Mutating a nanobody against a GST C-terminal domain-containing protein

Target, a GST C-terminal domain-containing protein from Gammaproteobacteria: MVDGELVVTESAAIINYLASKVADRQLKPVDGTPLRAKYDEMCFFLLCELEQPLWTAAKHKFALAEEYRVPEILTKTVAHEFHRAQTALLLLLEKRQFAVGDSFTMADIILTHTINWAQKFEFDVEEKLLKYRDRTIERPAYARAQQKIAASS

Starting nanobody, numbered sequentially along the chain: QVQLVESGGGLVQAGGSLKVSCAASGRTISGYSMAWFRQAPGKEREFVSGILILGNTYYADSVKGRFTISRDNTKNTVSLQMDSLKPEDTAVYYCAAINVLFIFKGEPKLYDYWGQGTQVTVSS

Backbone model:
């Protein structure tokens, strides 16, 4: 049974759509700039590389019908892929305090969400990423961004 | 550390309305997706409604069109307006918080914080 019992419903693509709908430059860099290209690169990496092992984990933990689950992959393929994605992410982040550039964007919200998700699924998360998450959730910009998006809905 | 306290439960006749609220303390709920669950005697805790960090709302099929979830980040509260109440809505209603962008309808154990619950009783 794959319907609404075990639902992971929102993708970061929907989150980016909502940010664009608000037309708030503080959440999304200006179109056609080098910073926007870096923002798009980070968002695609987060969705395609970092998040995908967590979706696979959700499938084998509870979202697939039981006959299709292979829980043994959680400590093998999934754990390996998540570790590899974190290594690549740390290279993309370099020494920056934000996911992209020098200011808070929707990419910081997506990355924070993905780190929290990984912890809930009990995967090992690199200490630098945990420290990044702790700083991010304390930023006033984090709270303001969530309020702006909620108000536009 | 977030502490959640529900209020507003009570006894109401079928067809009536009731509003339950969940007040949070310790931290602002703006960083949390929030959900209401309910548990009738002898049954498992079931999802009722959720409101994501980003404001999207979700409802169990059994309550769609009758219940409305809302949040007020300035008051640090989440509320559930329950209209057209039925006897089968009788349950203890729990508020829960989780620090990701979605809710897990079937996985109560993934939620970080839970309230103690408030009783809603709908008489026929």
């Amino acid at each position: 049974m794959v319907d609404g019992e075990l639902v992971v419903t929102e993708s970061a693509a929907i989150i980016n759509y909502l940010a664009s709908k608000v037309a708030d430059r503080q959440l999304k860099p200006v179109d056609g700039t080098p910073l926007r290209a870096k923002y798009d690169e980070m968002c695609f990496f987060l969705l395609c590389e970092l998040e995908q092992p967590l979706w696979t984990a959700a499938k084998h933990k509870f979202a697939l019908a039981e006959e299709y689950r292979v829980p043994e992959i959680l400590t093998k393929t999934v754990a390996h892929e998540f570790h590899r994605a974190q290594t690549a992410l740390l290279l993309l982040l370099e020494k920056r305090q934000f996911a992209v550039g020098d200011s808070f964007t929707m990419a910081d919200i997506i990355l924070t969400h993905t780190i929290n998700w990984a912890q809930k699924f009990e995967f090992d998360v690199e200490e630098k990423l945990l420290k990044y998450r702790d700083r991010t959730i304390e930023r006033p910009a984090y709270a303001r961004a969530q309020q702006k998006i909620a108000a536009s809905s | 550390q977030v502490q959640l306290v529900e209020s507003g439960g009570g006894l109401v006749q079928a067809g009536g309305s009731l509003k339950v609220s969940c007040a949070a303390s310790g931290r602002t709920i703006s960083g949390y997706s929030m959900a209401w669950f309910r548990q009738a005697p002898g049954k498992e805790r079931e999802f009722v409604s959720g409101i994501l960090i980003l404001g999207n709302t979700y409802y169990a099929d059994s309550v769609k069109g009758r219940f409305t979830i809302s949040r007020d980040n300035t008051k640090n509260t989440v509320s559930l307006q329950m209209d057209s109440l039925k006897p089968e809505d009788t349950a203890v209603y729990y508020c829960a918080a989780i620090n990701v962008l979605f809710i897990f309808k079937g996985e109560p154990k993934l939620y970080d914080y839970w309230g103690q619950g408030t009783q809603v009783t709908v008489s026929s």

All structures and binding effects are computed by a model, and none is measured.

1. What happens when the nanobody's CDR3 receives p.Val100Ser and p.Phe104Leu? Result: Computed binding goes down sharply. In the parent sequence, Val100 rests against target Asn116, Trp117 and Lys120, and Phe104 against target Phe62. The candidate has no reliable pose. Small, polar serine may cover the tryptophan poorly, but either mutation could be responsible.

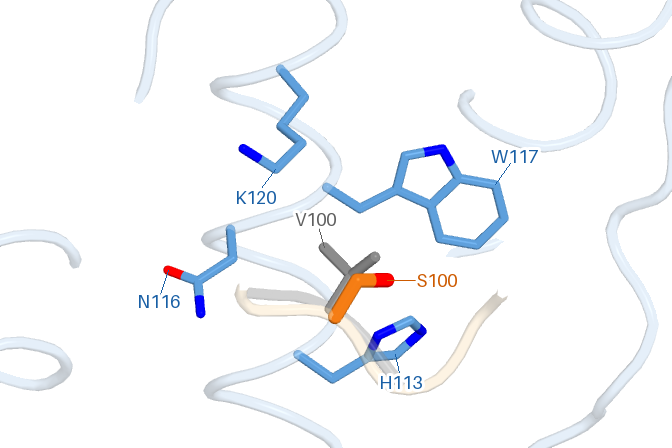
p.Val100Ser laid onto the parent's pose near target His113, Asn116, Trp117 and Lys120, with the old side chain gray, the new one orange and target residues blue. Throughout, dashed lines are the polar contacts of just the one model drawn; the discussion ignores those that don't recur across predictions.

2. How does p.Phe104Leu fare alongside p.Ser30Ala in CDR1? Result: The candidate is a poorer predicted binder. Residue 30 trades a backbone hydrogen bond to target Gln146 for packing against Gln146 and Gln147. Leu104 keeps target Phe62 and also reaches Leu6. Losing the bond or the aromatic ring may outweigh the added contacts.

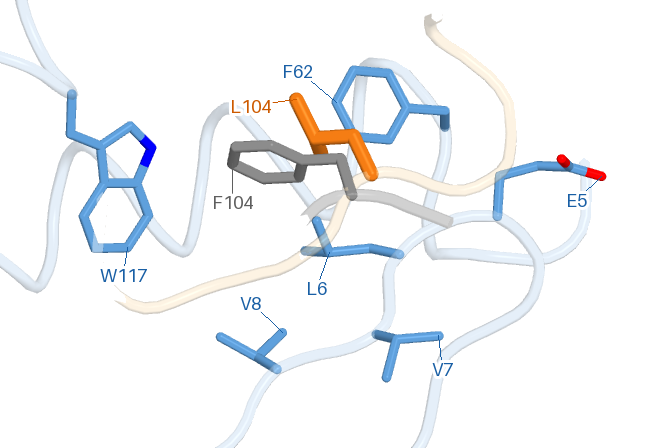
p.Phe104Leu with target Leu6, Val7, Phe62 and Trp117.

3. What do p.Asn99Ser and p.Phe102Trp do in CDR3? Result: They bring a large predicted loss. The parent's Asn99 hydrogen-bonds to target Lys120 and, through backbone, to Asn116, while Phe102 lies against target Val8, His113 and Trp117. The candidate cannot be placed with confidence. Serine may be too short to reach the lysine, or tryptophan too bulky for its site.

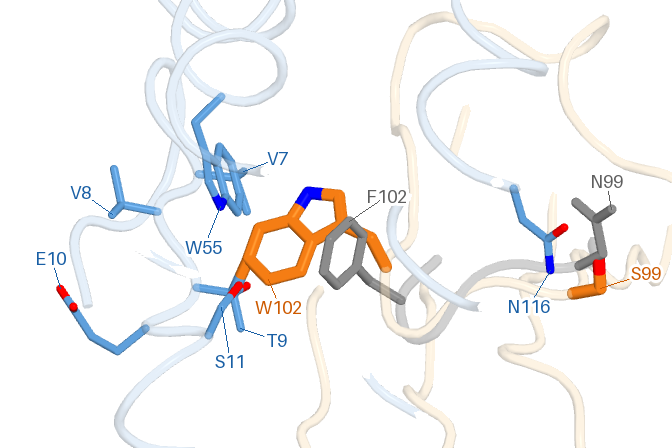
p.Asn99Ser and p.Phe102Trp with target Val8, Thr9, Trp55 and Asn116.

4. What follows from p.Asn56Lys in CDR2 with p.Glu107Val in CDR3? Result: Predicted affinity decreases. Asn56 only grazes target Leu18 in the parent sequence, and Glu107 sits against target Phe62. Both mutations make the nanobody more positive, but the new pose is too uncertain to show whether that matters.

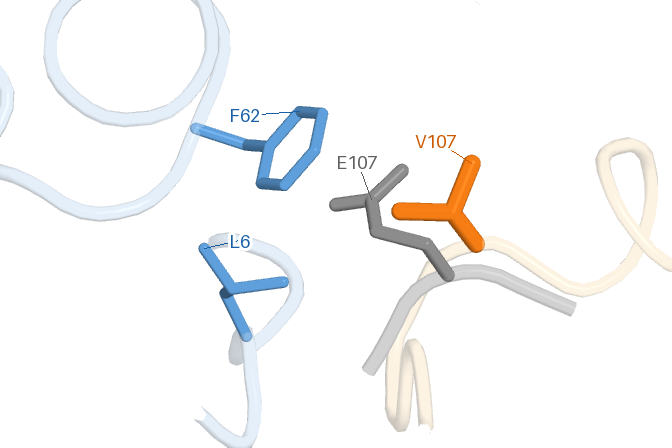
p.Glu107Val with target Leu6 and Phe62.

5. How does p.Ile53Leu in CDR2 combine with p.Phe102Ile in CDR3? Result: The candidate is a better predicted binder and becomes the parent sequence. Residue 53 leaves target Gln146 and has no stable partner. Ile102 gives up target Val8 but keeps His113 and Trp117, and nanobody Tyr58 loses target Thr9. A compact hydrophobic residue may suit the two rings at position 102, though these contact losses do not explain the gain and neither mutation is tested alone.

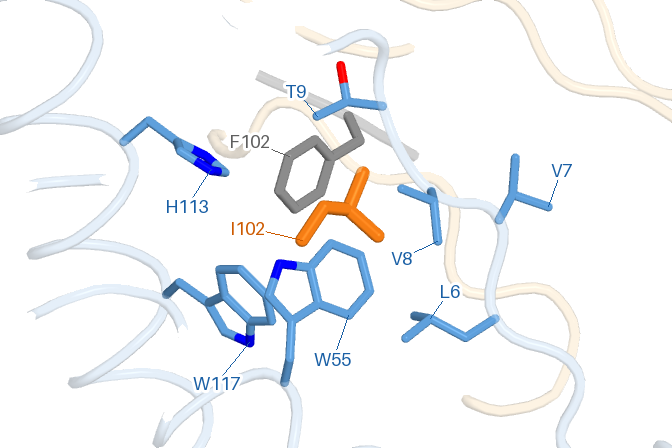
p.Phe102Ile with target Val8, His113 and Trp117.

6. What is the effect of p.Ile29Ser in CDR1 and p.Leu54Phe in CDR2? Result: Computed binding goes up, and both mutations pass into the parent sequence. Residue 29 makes no lasting contact before or after. Leu54 touches target Ile14, Ile15, Leu18 and Ile149 in the parent, whereas Phe54 keeps only Ile15 and Ile149. Nanobody Tyr58 also loses target Val7. An aromatic ring is plausible on this greasy helical patch, but the contacts leave the gain unexplained.

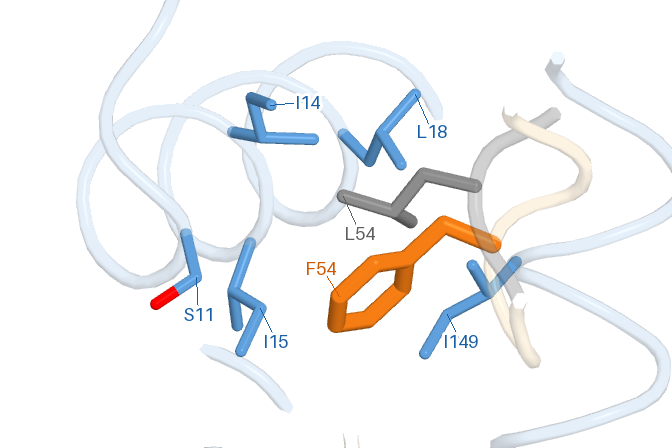
p.Leu54Phe with target Ile14, Ile15, Leu18 and Ile149.

7. What does p.Glu107Pro do on its own in CDR3? Result: The candidate is far inferior by the score. Proline still meets target Phe62. Elsewhere, nanobody Gly31 loses its backbone hydrogen bond to target Gln146, and framework Asn73 gains a hydrogen bond to the backbone of target Ala150. Proline removes a charge and restricts the loop, either of which might shift the whole nanobody.

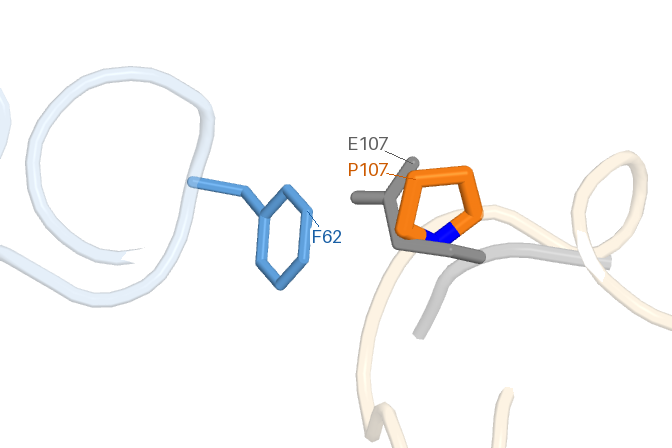
p.Glu107Pro with target Phe62.

8. What comes of p.Gly31Ile in CDR1? Result: It gives a predicted gain and joins the parent sequence. Gly31's backbone hydrogen bond to target Gln146 gives way to a glancing contact from isoleucine. Nanobody Ser29 now makes a backbone hydrogen bond to Gln146 and settles against target Tyr142 and Ala143. Replacing flexible glycine with a branched residue probably helps by reshaping CDR1 along this helix.

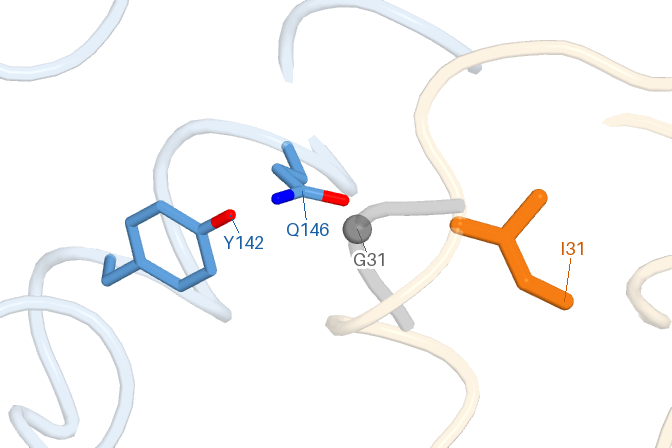
p.Gly31Ile with target Tyr142 and Gln146.

9. How does the nanobody respond to p.Glu107Arg in CDR3? Result: Predicted affinity decreases steeply. Arginine keeps the contact with target Phe62. However, nanobody Tyr32 loses its packing and hydrogen bond with target Ile109, and framework Arg71 stops packing against target Ala150. Valine, proline and arginine at 107 all remove a negative charge and all accompany losses. That charge may therefore matter, although no salt bridge from Glu107 is seen.

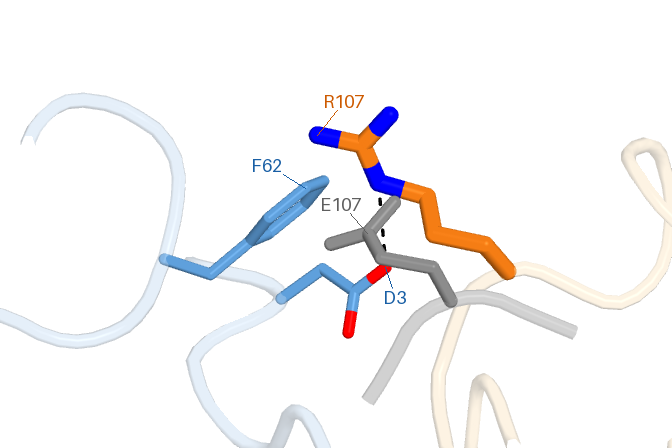
p.Glu107Arg with target Asp3 and Phe62.

10. What does p.Leu101Tyr change in CDR3? Result: Computed binding goes down. Tyrosine preserves leucine's packing and backbone hydrogen bond with target His113, adds Ile15 and Ile109, and hydrogen-bonds to Gln146. Nanobody Leu53, Asn73 and Val100 also gain contacts. Yet nanobody Tyr32 loses its hold on target Ile109 and Gln146, suggesting that the larger ring displaces a more valuable neighbor.

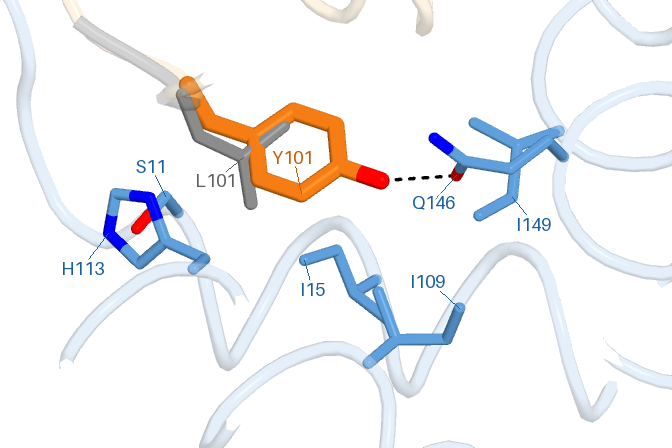
p.Leu101Tyr with target Ile15, Ile109, His113 and Gln146.

11. How do p.Ser29Asp in CDR1 and p.Ile103Val in CDR3 perform? Result: The pair yields a poorer predicted binder. Asp29 retains serine's backbone hydrogen bonds to target Tyr142 and Gln146 and its packing on Tyr142 and Ala143, adding packing on Gln146. Val103 rests on target Val7, where isoleucine only brushes Leu6 and Val7. Nanobody Arg27 and Leu53 gain contacts too. The contacts do not account for the loss, though pressing a charge against the helix could be costly.

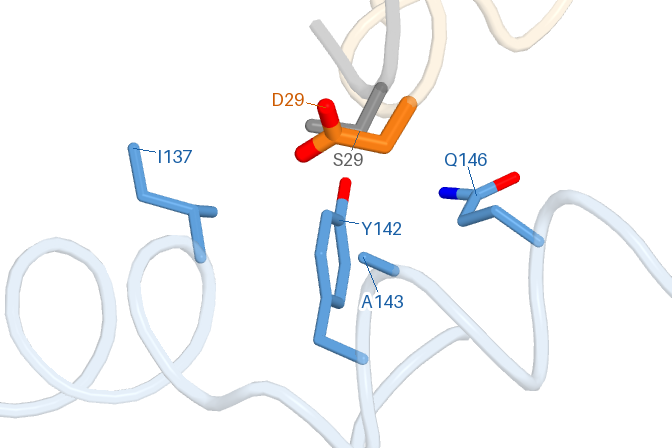
p.Ser29Asp with target Ile137, Tyr142, Ala143 and Gln146.

12. What happens with p.Ile98Pro and p.Phe104Tyr in CDR3? Result: The predicted loss is large. In the parent sequence, Ile98 leans on target Lys120, and Phe104 nestles among target Leu6, Phe62 and Phe121. No dependable pose emerges for the candidate. Proline could distort the base of the loop, or the tyrosine hydroxyl could sit badly in that nonpolar cluster.

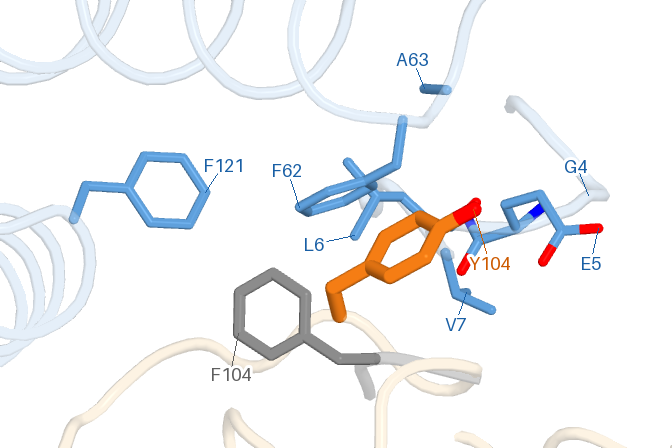
p.Phe104Tyr laid onto the parent's pose near target Leu6, Phe62 and Phe121.

13. What is the outcome of p.Ile102Thr in CDR3? Result: The candidate is inferior by the score. Residue 102 leaves target His113 and Trp117 and touches Trp55 instead. Nanobody Leu53 moves from target Gln146 to Ala150 and Ser153, Arg71 loses its packing on Ala150, and Arg27 gains a hydrogen bond to the backbone of target Ile137. Threonine is branched like isoleucine but smaller and polar, so this site appears to need hydrophobic surface.

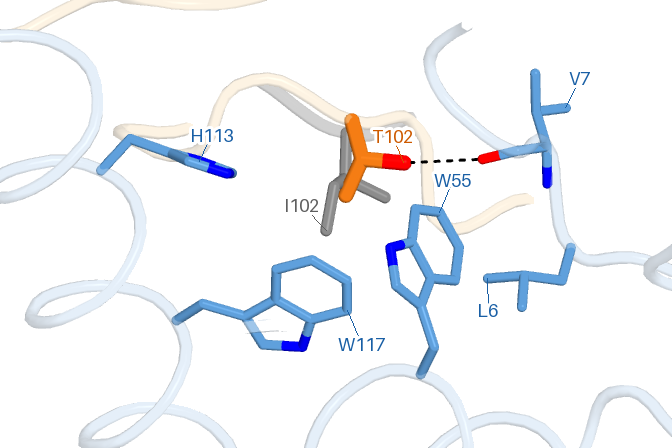
p.Ile102Thr with target Trp55, His113 and Trp117.

14. What do p.Leu52Thr and p.Phe54Lys do in CDR2? Result: Computed binding goes down by a wide margin. Residue 52 loses its faint contact with target Thr9. In the current parent, Phe54 spans target Ile14, Ile15, Leu18, Met106 and Ile149, but lysine reaches only Ile14. Nanobody Tyr32 also loses target Ile109, and Leu53 loses Gln146. A charge on this hydrophobic patch is the likelier cause, though it is not isolated.

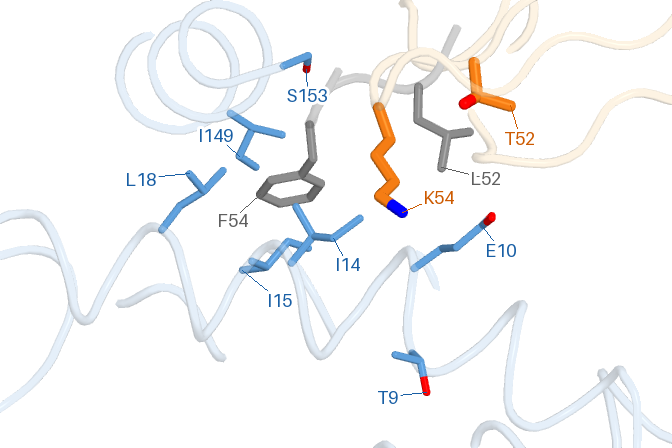
p.Leu52Thr and p.Phe54Lys with target Thr9, Ile14, Ile15, Leu18 and Ile149.

15. What follows from p.Leu53Gln in CDR2 with p.Asp112Glu in CDR3? Result: The candidate is a much poorer predicted binder. The parent's Leu53 lies against target Gln146 and Ile149, and Asp112 forms a salt bridge with target Lys120. The candidate's placement is uncertain. Glutamine may be too polar beside the isoleucine, or the longer glutamate may misalign the salt bridge.

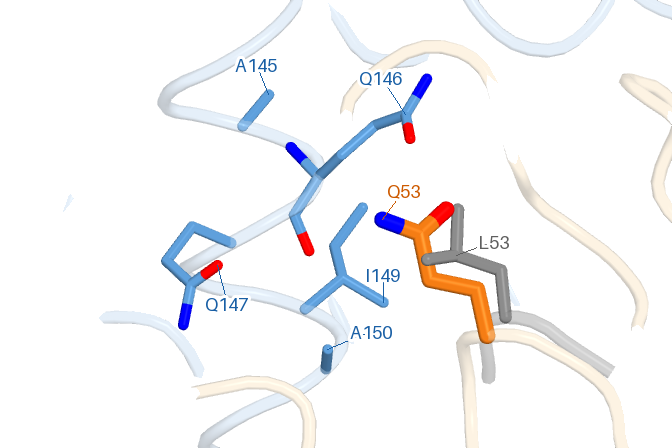
p.Leu53Gln laid onto the parent's pose near target Gln146, Ile149 and Ala150.

The best design is candidate 8, which carries p.Ile29Ser, p.Gly31Ile, p.Ile53Leu, p.Leu54Phe and p.Phe102Ile. It is a far better predicted binder than the starting nanobody, and its interface is modelled with confidence.

Final sequence: QVQLVESGGGLVQAGGSLKVSCAASGRTSSIYSMAWFRQAPGKEREFVSGILLFGNTYYADSVKGRFTISRDNTKNTVSLQMDSLKPEDTAVYYCAAINVLIIFKGEPKLYDYWGQGTQVTVSS

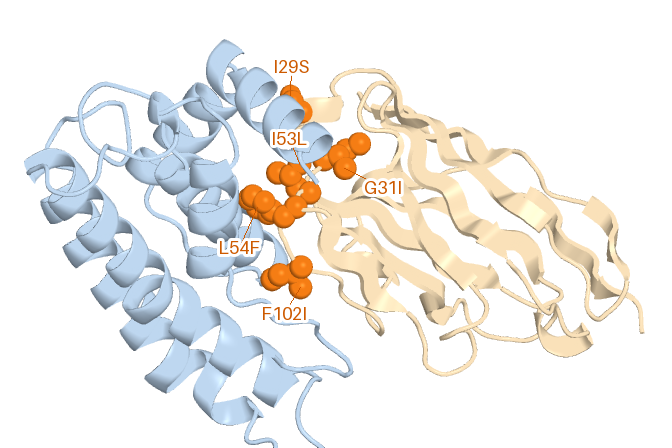
The whole final complex, with the target pale blue, the nanobody pale orange and side chains that differ from the start as orange spheres.

What does this target want from a binder? The predictions favor a CDR3 that grips the target helix bearing His113, Asn116, Trp117 and Lys120. Nanobody Val100, Leu101 and Ile102 supply moderately sized hydrophobic side chains, while Asn99, the Leu110 backbone and acidic Asp112 bond to the target lysine. Phe104 offers a nonpolar ring to target Leu6, Phe62 and Phe121, and position 107 does best as glutamate.

In CDR2, the predictions favor hydrophobic residues at 53 and 54, with Phe54 covering the patch around target Ile15 and Ile149. In CDR1, they favor isoleucine over glycine at 31, which appears to bring small, neutral Ser29 against target Tyr142 and Gln146. Nanobody Tyr32 holds target Ile109 and Tyr142, and Arg27 forms a salt bridge with target Glu138, though neither position is mutated.

The clearest things to avoid, by the predictions, are proline or arginine at 107, tyrosine at 101 and threonine at 102. Polar residues at 53, 54 and 100 and replacements for Phe104 are also suspect, but are seen only in paired mutations. Extra contacts do not ensure a predicted gain, particularly when they come at the expense of the nanobody's Tyr32.